The target is a DUF4258 domain-containing protein from Paenibacillus, or possibly one domain of it.

Target sequence: MTHEPLSTDTLLTLIPQLALQGNIILSSHAEQRLTQPDRNFTFERLQFILKHPMNITPEWDDERKVYKYKVKGFNKRHAVVSLIISNTYIKVVTVF

Its site combines a short strand with neighbouring loops and helices. The binder is a nanobody, numbered sequentially along its chain.

Starting nanobody: QVQLVESGGGLVQSGDSLRLSCTASGRTLSKYVMGWYRQAPGKRRELVADIGVFGVTFYADSVKGRFTISRDNTKDTVYLQMNSLKPEDTAVYYCNAKRAFRSDEYWGKGTQVTVSS

Predicted complex (target, then binder):
Amino acid sequence: MTHEPLSTDTLLTLIPQLALQGNIILSSHAEQRLTQPDRNFTFERLQFILKHPMNITPEWDDERKVYKYKVKGFNKRHAVVSLIISNTYIKVVTVF
Amino acid sequence: QVQLVESGGGLVQSGDSLRLSCTASGRTLSKYVMGWYRQAPGKRRELVADIGVFGVTFYADSVKGRFTISRDNTKDTVYLQMNSLKPEDTAVYYCNAKRAFRSDEYWGKGTQVTVSS
């Protein structure tokens, strides 16, 4: 049984591994943001952030009773990601 | 759109083996995270096993060592080999597909597995 929140060291290893394997699932909200015509935040940028995370901050979600993890990249862009209990994929809840 | 069709369920005795299959139509499964879930009467649906796009697997503790998930992308099929079945494995088993880099999620209609003591 995995205890939450996961440590930063664990996430710095796990997140790039799952991203490199292509095991990234989107919420409908995140998909909508990534496919907007303006495309201020692209799939390429999302993949880069997840493969090269610079900062990871846990955030408790009281409504869902789970931890979400805010992941930042080099350019102060970040995605909020949720780890699913199976550890087989990353679900991207939203991108900022 | 993807339709998922499970097969291979049935009535067996404790200790027996079954192999479930889930075949997709409409799209290839190579870009999907695939999973088997089960739901017993009066209980919540639970993850049994899943397999990532490139084959990383995860198993629930209750089935680890007895069940094996695998995929054959050339046949757009995912399998669940269930060995050493127990009465507590009795449930409807559902196939699930999640599209990588998308929000698309699909469920099969389920196949009944019943394990008598």

The nanobody's CDR3 lies along the target strand I24–L26 and reaches E31 in a helix, while CDR2 meets target Q21, N23 and the loop around T88. All structures here are computed, as is every verdict on whether a swap strengthens, weakens or maintains binding. Each variant is made from, and compared with, the best design so far, called the working design.

## Position 101

F101T, in CDR3, is predicted to impair binding severely. The original phenylalanine rests against target G22, I24 and Q47, and its backbone hydrogen-bonds to that of I24. With threonine, no reliable binding pose emerges, probably because so small a side chain cannot replace the ring's broad surface. F101 stays.

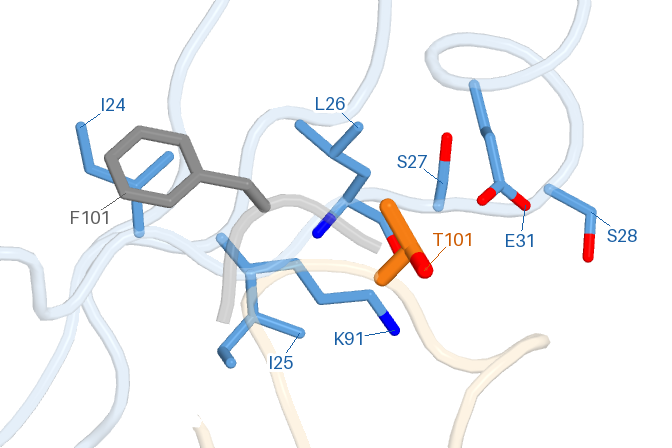
F101T overlaid on the earlier design's pose near target I24–S28 and E31, with the old side chain gray, the new one orange and target residues blue. The close-ups each come from a single predicted structure, whose polar contacts are dashed; only those that persist from model to model count as bonds in the text.

## Positions 54 and 58

The CDR2 pair F54T and F58N is predicted to improve binding. T54 keeps the contact with target Q21, while N58 trades the ring's contact with target S86 for packing and a hydrogen bond at N87. Smaller polar groups may suit these polar neighbours, though the swaps' contributions cannot be separated. Both enter the working design.

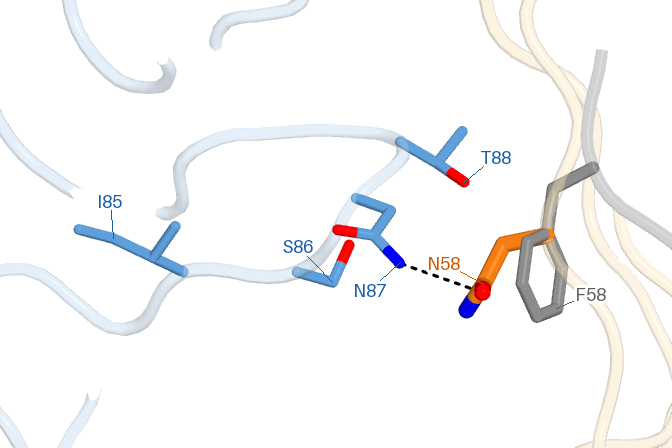
F58N beside target S86, N87 and T88.

## Positions 98 and 99

Combining K98L and R99V in CDR3 gives a variant far inferior by the score. Leucine lies against target I25 and Y89 as lysine did, and position 99 still only grazes I25. Binder N58 loses its hold on target N87, and two positive charges disappear, but the local contacts do not explain so large a drop. Neither swap is kept.

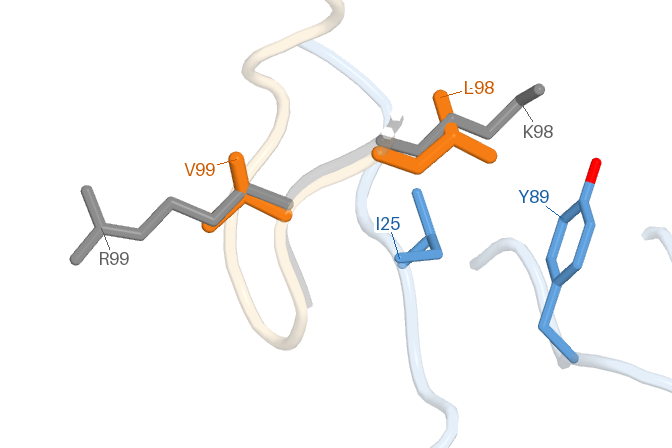
K98L and R99V near target I25 and Y89.

## Position 56

V56M, in CDR2, is predicted to diminish binding. Valine sits against target T88, whereas the longer methionine reaches L18 instead, and binder N58 loses its hydrogen bond to target N87. A compact, branched side chain seems to support this loop contact better, and V56 remains.

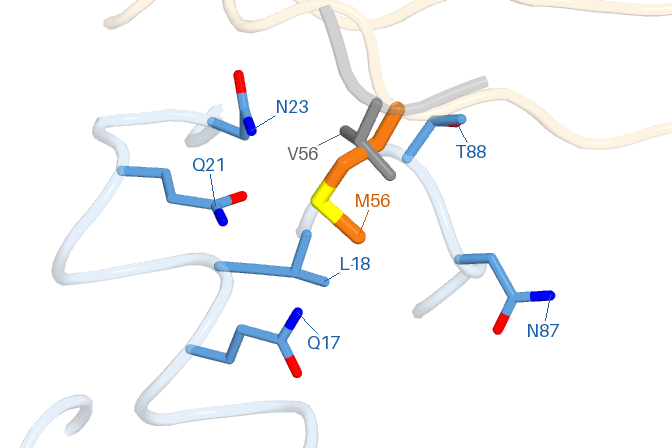
V56M among target L18, N87 and T88.

## Positions 33 and 100

Together, V33H in CDR1 and A100I in CDR3 are inferior by the score. Histidine adds a hydrogen bond to target T88 and still touches Y89, but gives up valine's contact with I25. Binder K98 also loses target Y89, while position 100 remains marginal to the interface. The new bond may not repay the lost packing, and the pair is dropped.

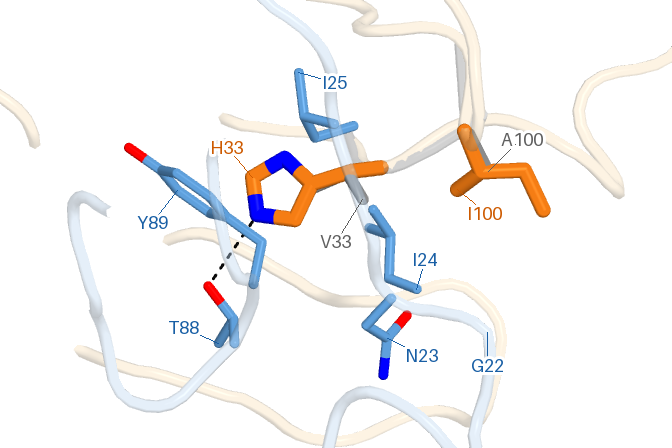
V33H and A100I near target I25, T88 and Y89.

## Positions 101 and 103

F101L with S103M is predicted to impair binding greatly. No dependable pose is found. The variant removes both the aromatic ring and the serine that nestles against target S28 and hydrogen-bonds to E31, so either loss could be responsible. The working design is unchanged.

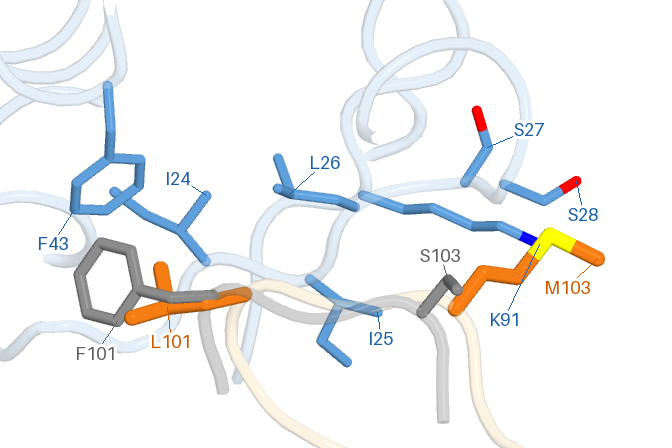
F101L and S103M near target I24, S28 and F43.

## Positions 54 and 56

T54S with V56I leaves predicted binding about the same. Serine adds hydrogen bonds to target Q21 and N23, and isoleucine preserves valine's contact with T88. Extra hydrogen bonds need not bring a net gain, since polar groups must give up water to form them. The swaps are not adopted.

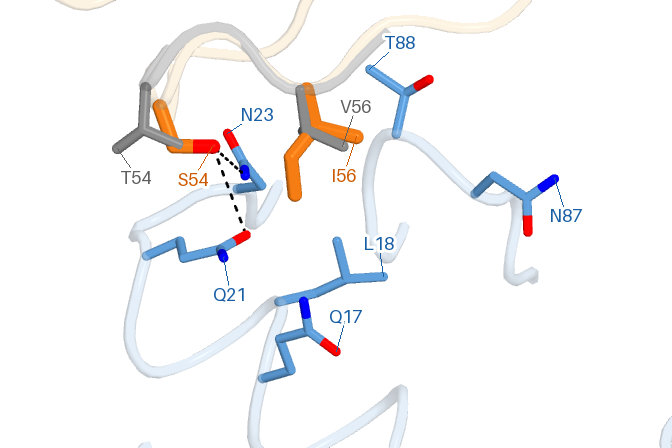
T54S and V56I near target Q21, N23 and T88.

## Positions 57 and 103

By the score, T57Y with S103M is far inferior. Again the complex has no reliable pose. T57, in CDR2, only brushes target T88, whereas S103 hydrogen-bonds to target E31. Suspicion falls on S103M, shared by two variants without a dependable pose, but it is never tested alone. Both swaps are discarded.

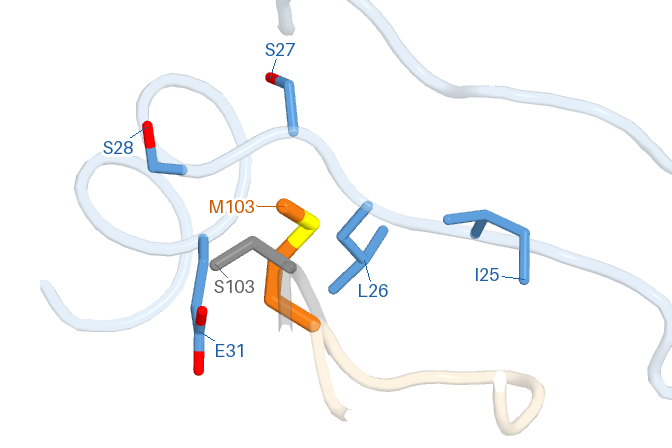
S103M beside target S27, S28 and E31.

## Positions 51 and 52

The CDR2 swaps I51V and G52A are predicted to diminish binding. Position 51 loses its faint contact with target T88, and position 52 still just skims N23 and T88. However, hydrogen bonds from binder V53 to target N23 and binder N58 to target N87 vanish, suggesting a shift in the loop. I51 and G52 stay.

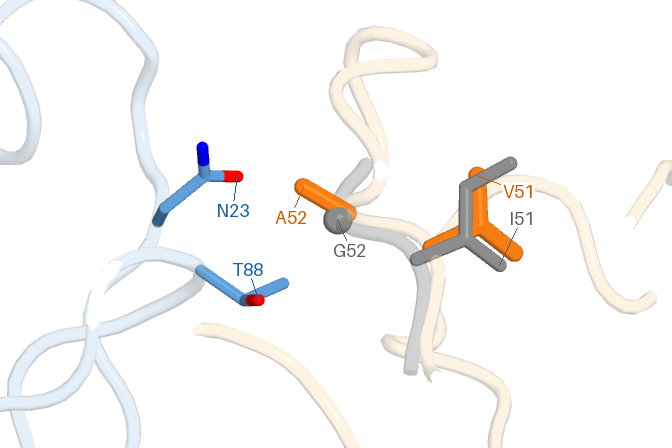
I51V and G52A near target N23 and T88.

## Positions 54 and 102

T54K with R102S is predicted to boost binding. Lysine maintains the packing against target Q21. Serine, in CDR3, retains the backbone pairing with target L26 and adds a hydrogen bond to E31, whose carboxylate is a good partner for a hydroxyl. That bond is a plausible cause, although K54 may also contribute. Both join the working design.

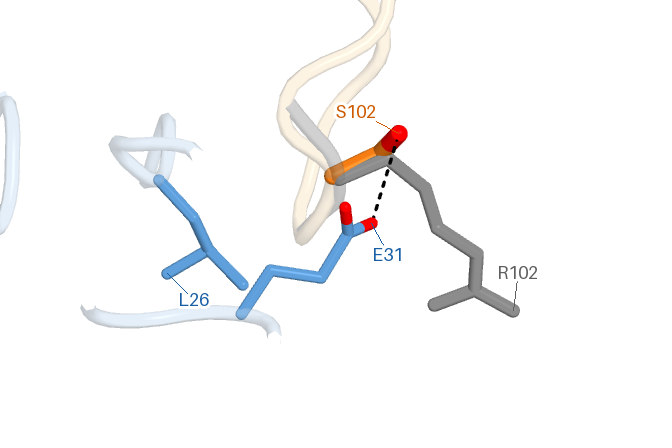
R102S beside target L26 and E31.

## Position 52

G52F is predicted to diminish binding drastically. Glycine lies at the edge of target N23 and T88, and replacing it leaves no convincing pose. Together with the alanine-containing variant, this suggests that the loop has little room here or needs glycine's backbone freedom. G52 is retained.

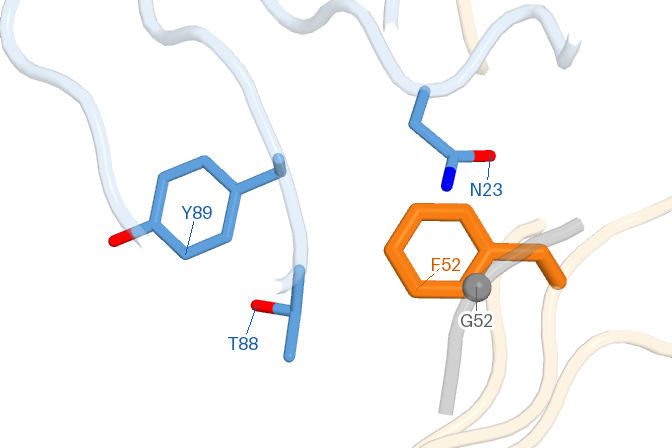
G52F near target N23, T88 and Y89.

## Position 98

K98R proves far inferior by the score. Arginine keeps the charge and the contact with target I25, but hydrogen-bonds to Y89 where lysine packed against it. Lysine's slender, charged side chain may fit particularly well, though the contacts alone do not account for the size of the loss. K98 stays.

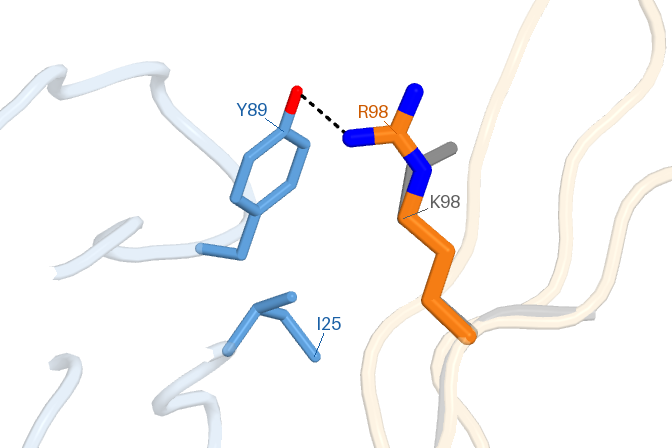
K98R beside target I25 and Y89.

## Position 53

The CDR2 swap V53L is superior by the score. Both residues hydrogen-bond to target N23 through the backbone, so the contacts offer no clear explanation. Leucine branches farther from the backbone and may sit more comfortably in this loop. It passes into the working design.

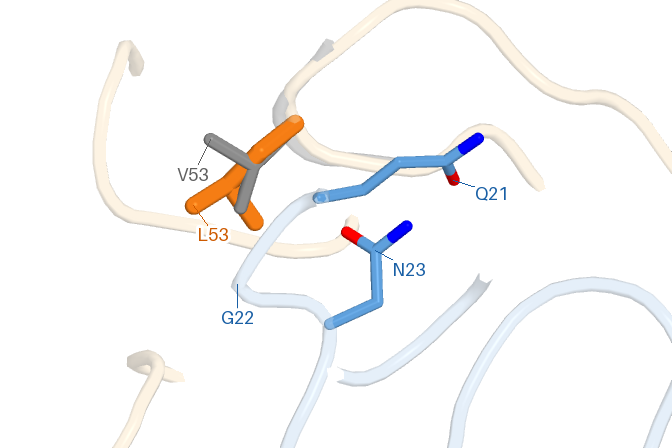
V53L near target Q21, G22 and N23.

## Positions 51 and 101

With I51L and F101Y, predicted binding is essentially unchanged. Position 51 still only grazes target T88. Tyrosine preserves phenylalanine's contacts and adds a hydrogen bond to target Q47, consistent with the ring mattering more than its hydroxyl. Neither swap is carried forward.

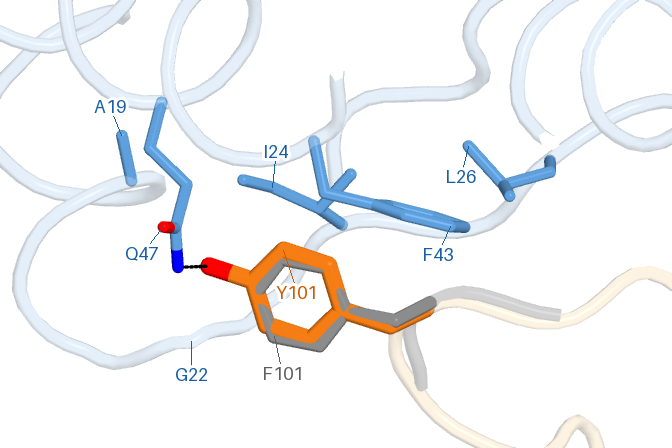
F101Y among target G22, I24 and Q47.

## Positions 53 and 102

L53V with S102G is predicted to impair binding sharply. The backbone bonds to target N23 and L26 persist, but glycine cannot supply serine's bond to E31, and binder S103 loses contact with target S28. The return to valine undoes an earlier gain, and glycine may additionally loosen CDR3. L53 and S102 remain.

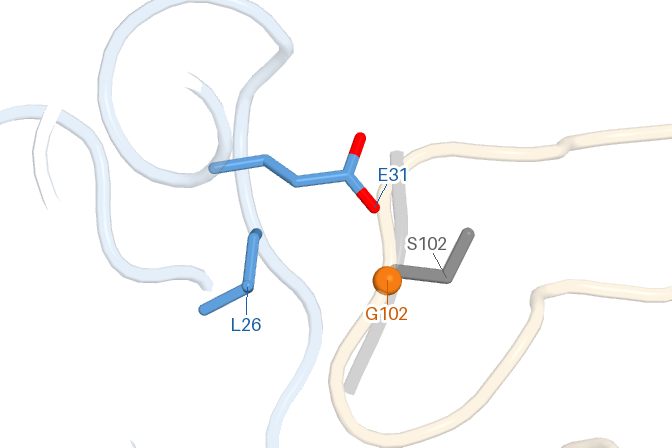
S102G beside target L26 and E31.

## Positions 53 and 54

L53T with K54Y is far inferior by the score. Threonine adds a hydrogen bond to target N23, and tyrosine still touches Q21, but binder V33 and V56 lose their packing against target I25 and T88, respectively. The pair may unseat the binder for the sake of a local polar contact. It is not kept.

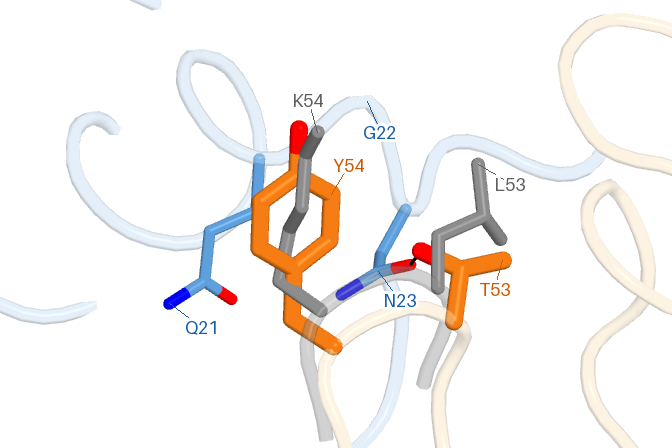
L53T and K54Y near target Q21, G22 and N23.

## The resulting design

The best design overall carries V53L, F54K, F58N and R102S. It is far superior to the start by the score, and its interface is modelled with confidence.

Final nanobody: QVQLVESGGGLVQSGDSLRLSCTASGRTLSKYVMGWYRQAPGKRRELVADIGLKGVTNYADSVKGRFTISRDNTKDTVYLQMNSLKPEDTAVYYCNAKRAFSSDEYWGKGTQVTVSS

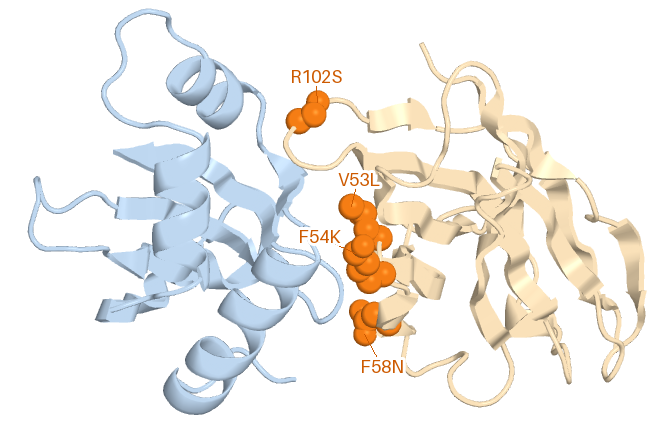
The whole final complex, with the target pale blue, the binder pale orange and side chains that differ from the start as orange spheres.

## What the target wants

In CDR3, the predictions favor backbone pairing with target I24 and L26, an aromatic ring at binder position 101, and serines at 102 and 103 to hydrogen-bond with target E31. Against target I25 and Y89, they favor the binder's compact V33 and, specifically, lysine at 98.

In CDR2, they favor glycine at 52, leucine at 53 beside target N23, and valine or isoleucine at 56 against target T88, which binder D50 also hydrogen-bonds. Binder N58 suits target N87. Position 54, facing target Q21, accepts lysine or a small polar residue, while aromatic rings there appear only in lower-ranked designs.

The predictions argue against bulk at binder position 52, loss of the ring at 101, arginine at 98 and methionine at 56, and less certainly against methionine at 103 or glycine at 102. They also discourage gaining a hydrogen bond at the expense of existing packing.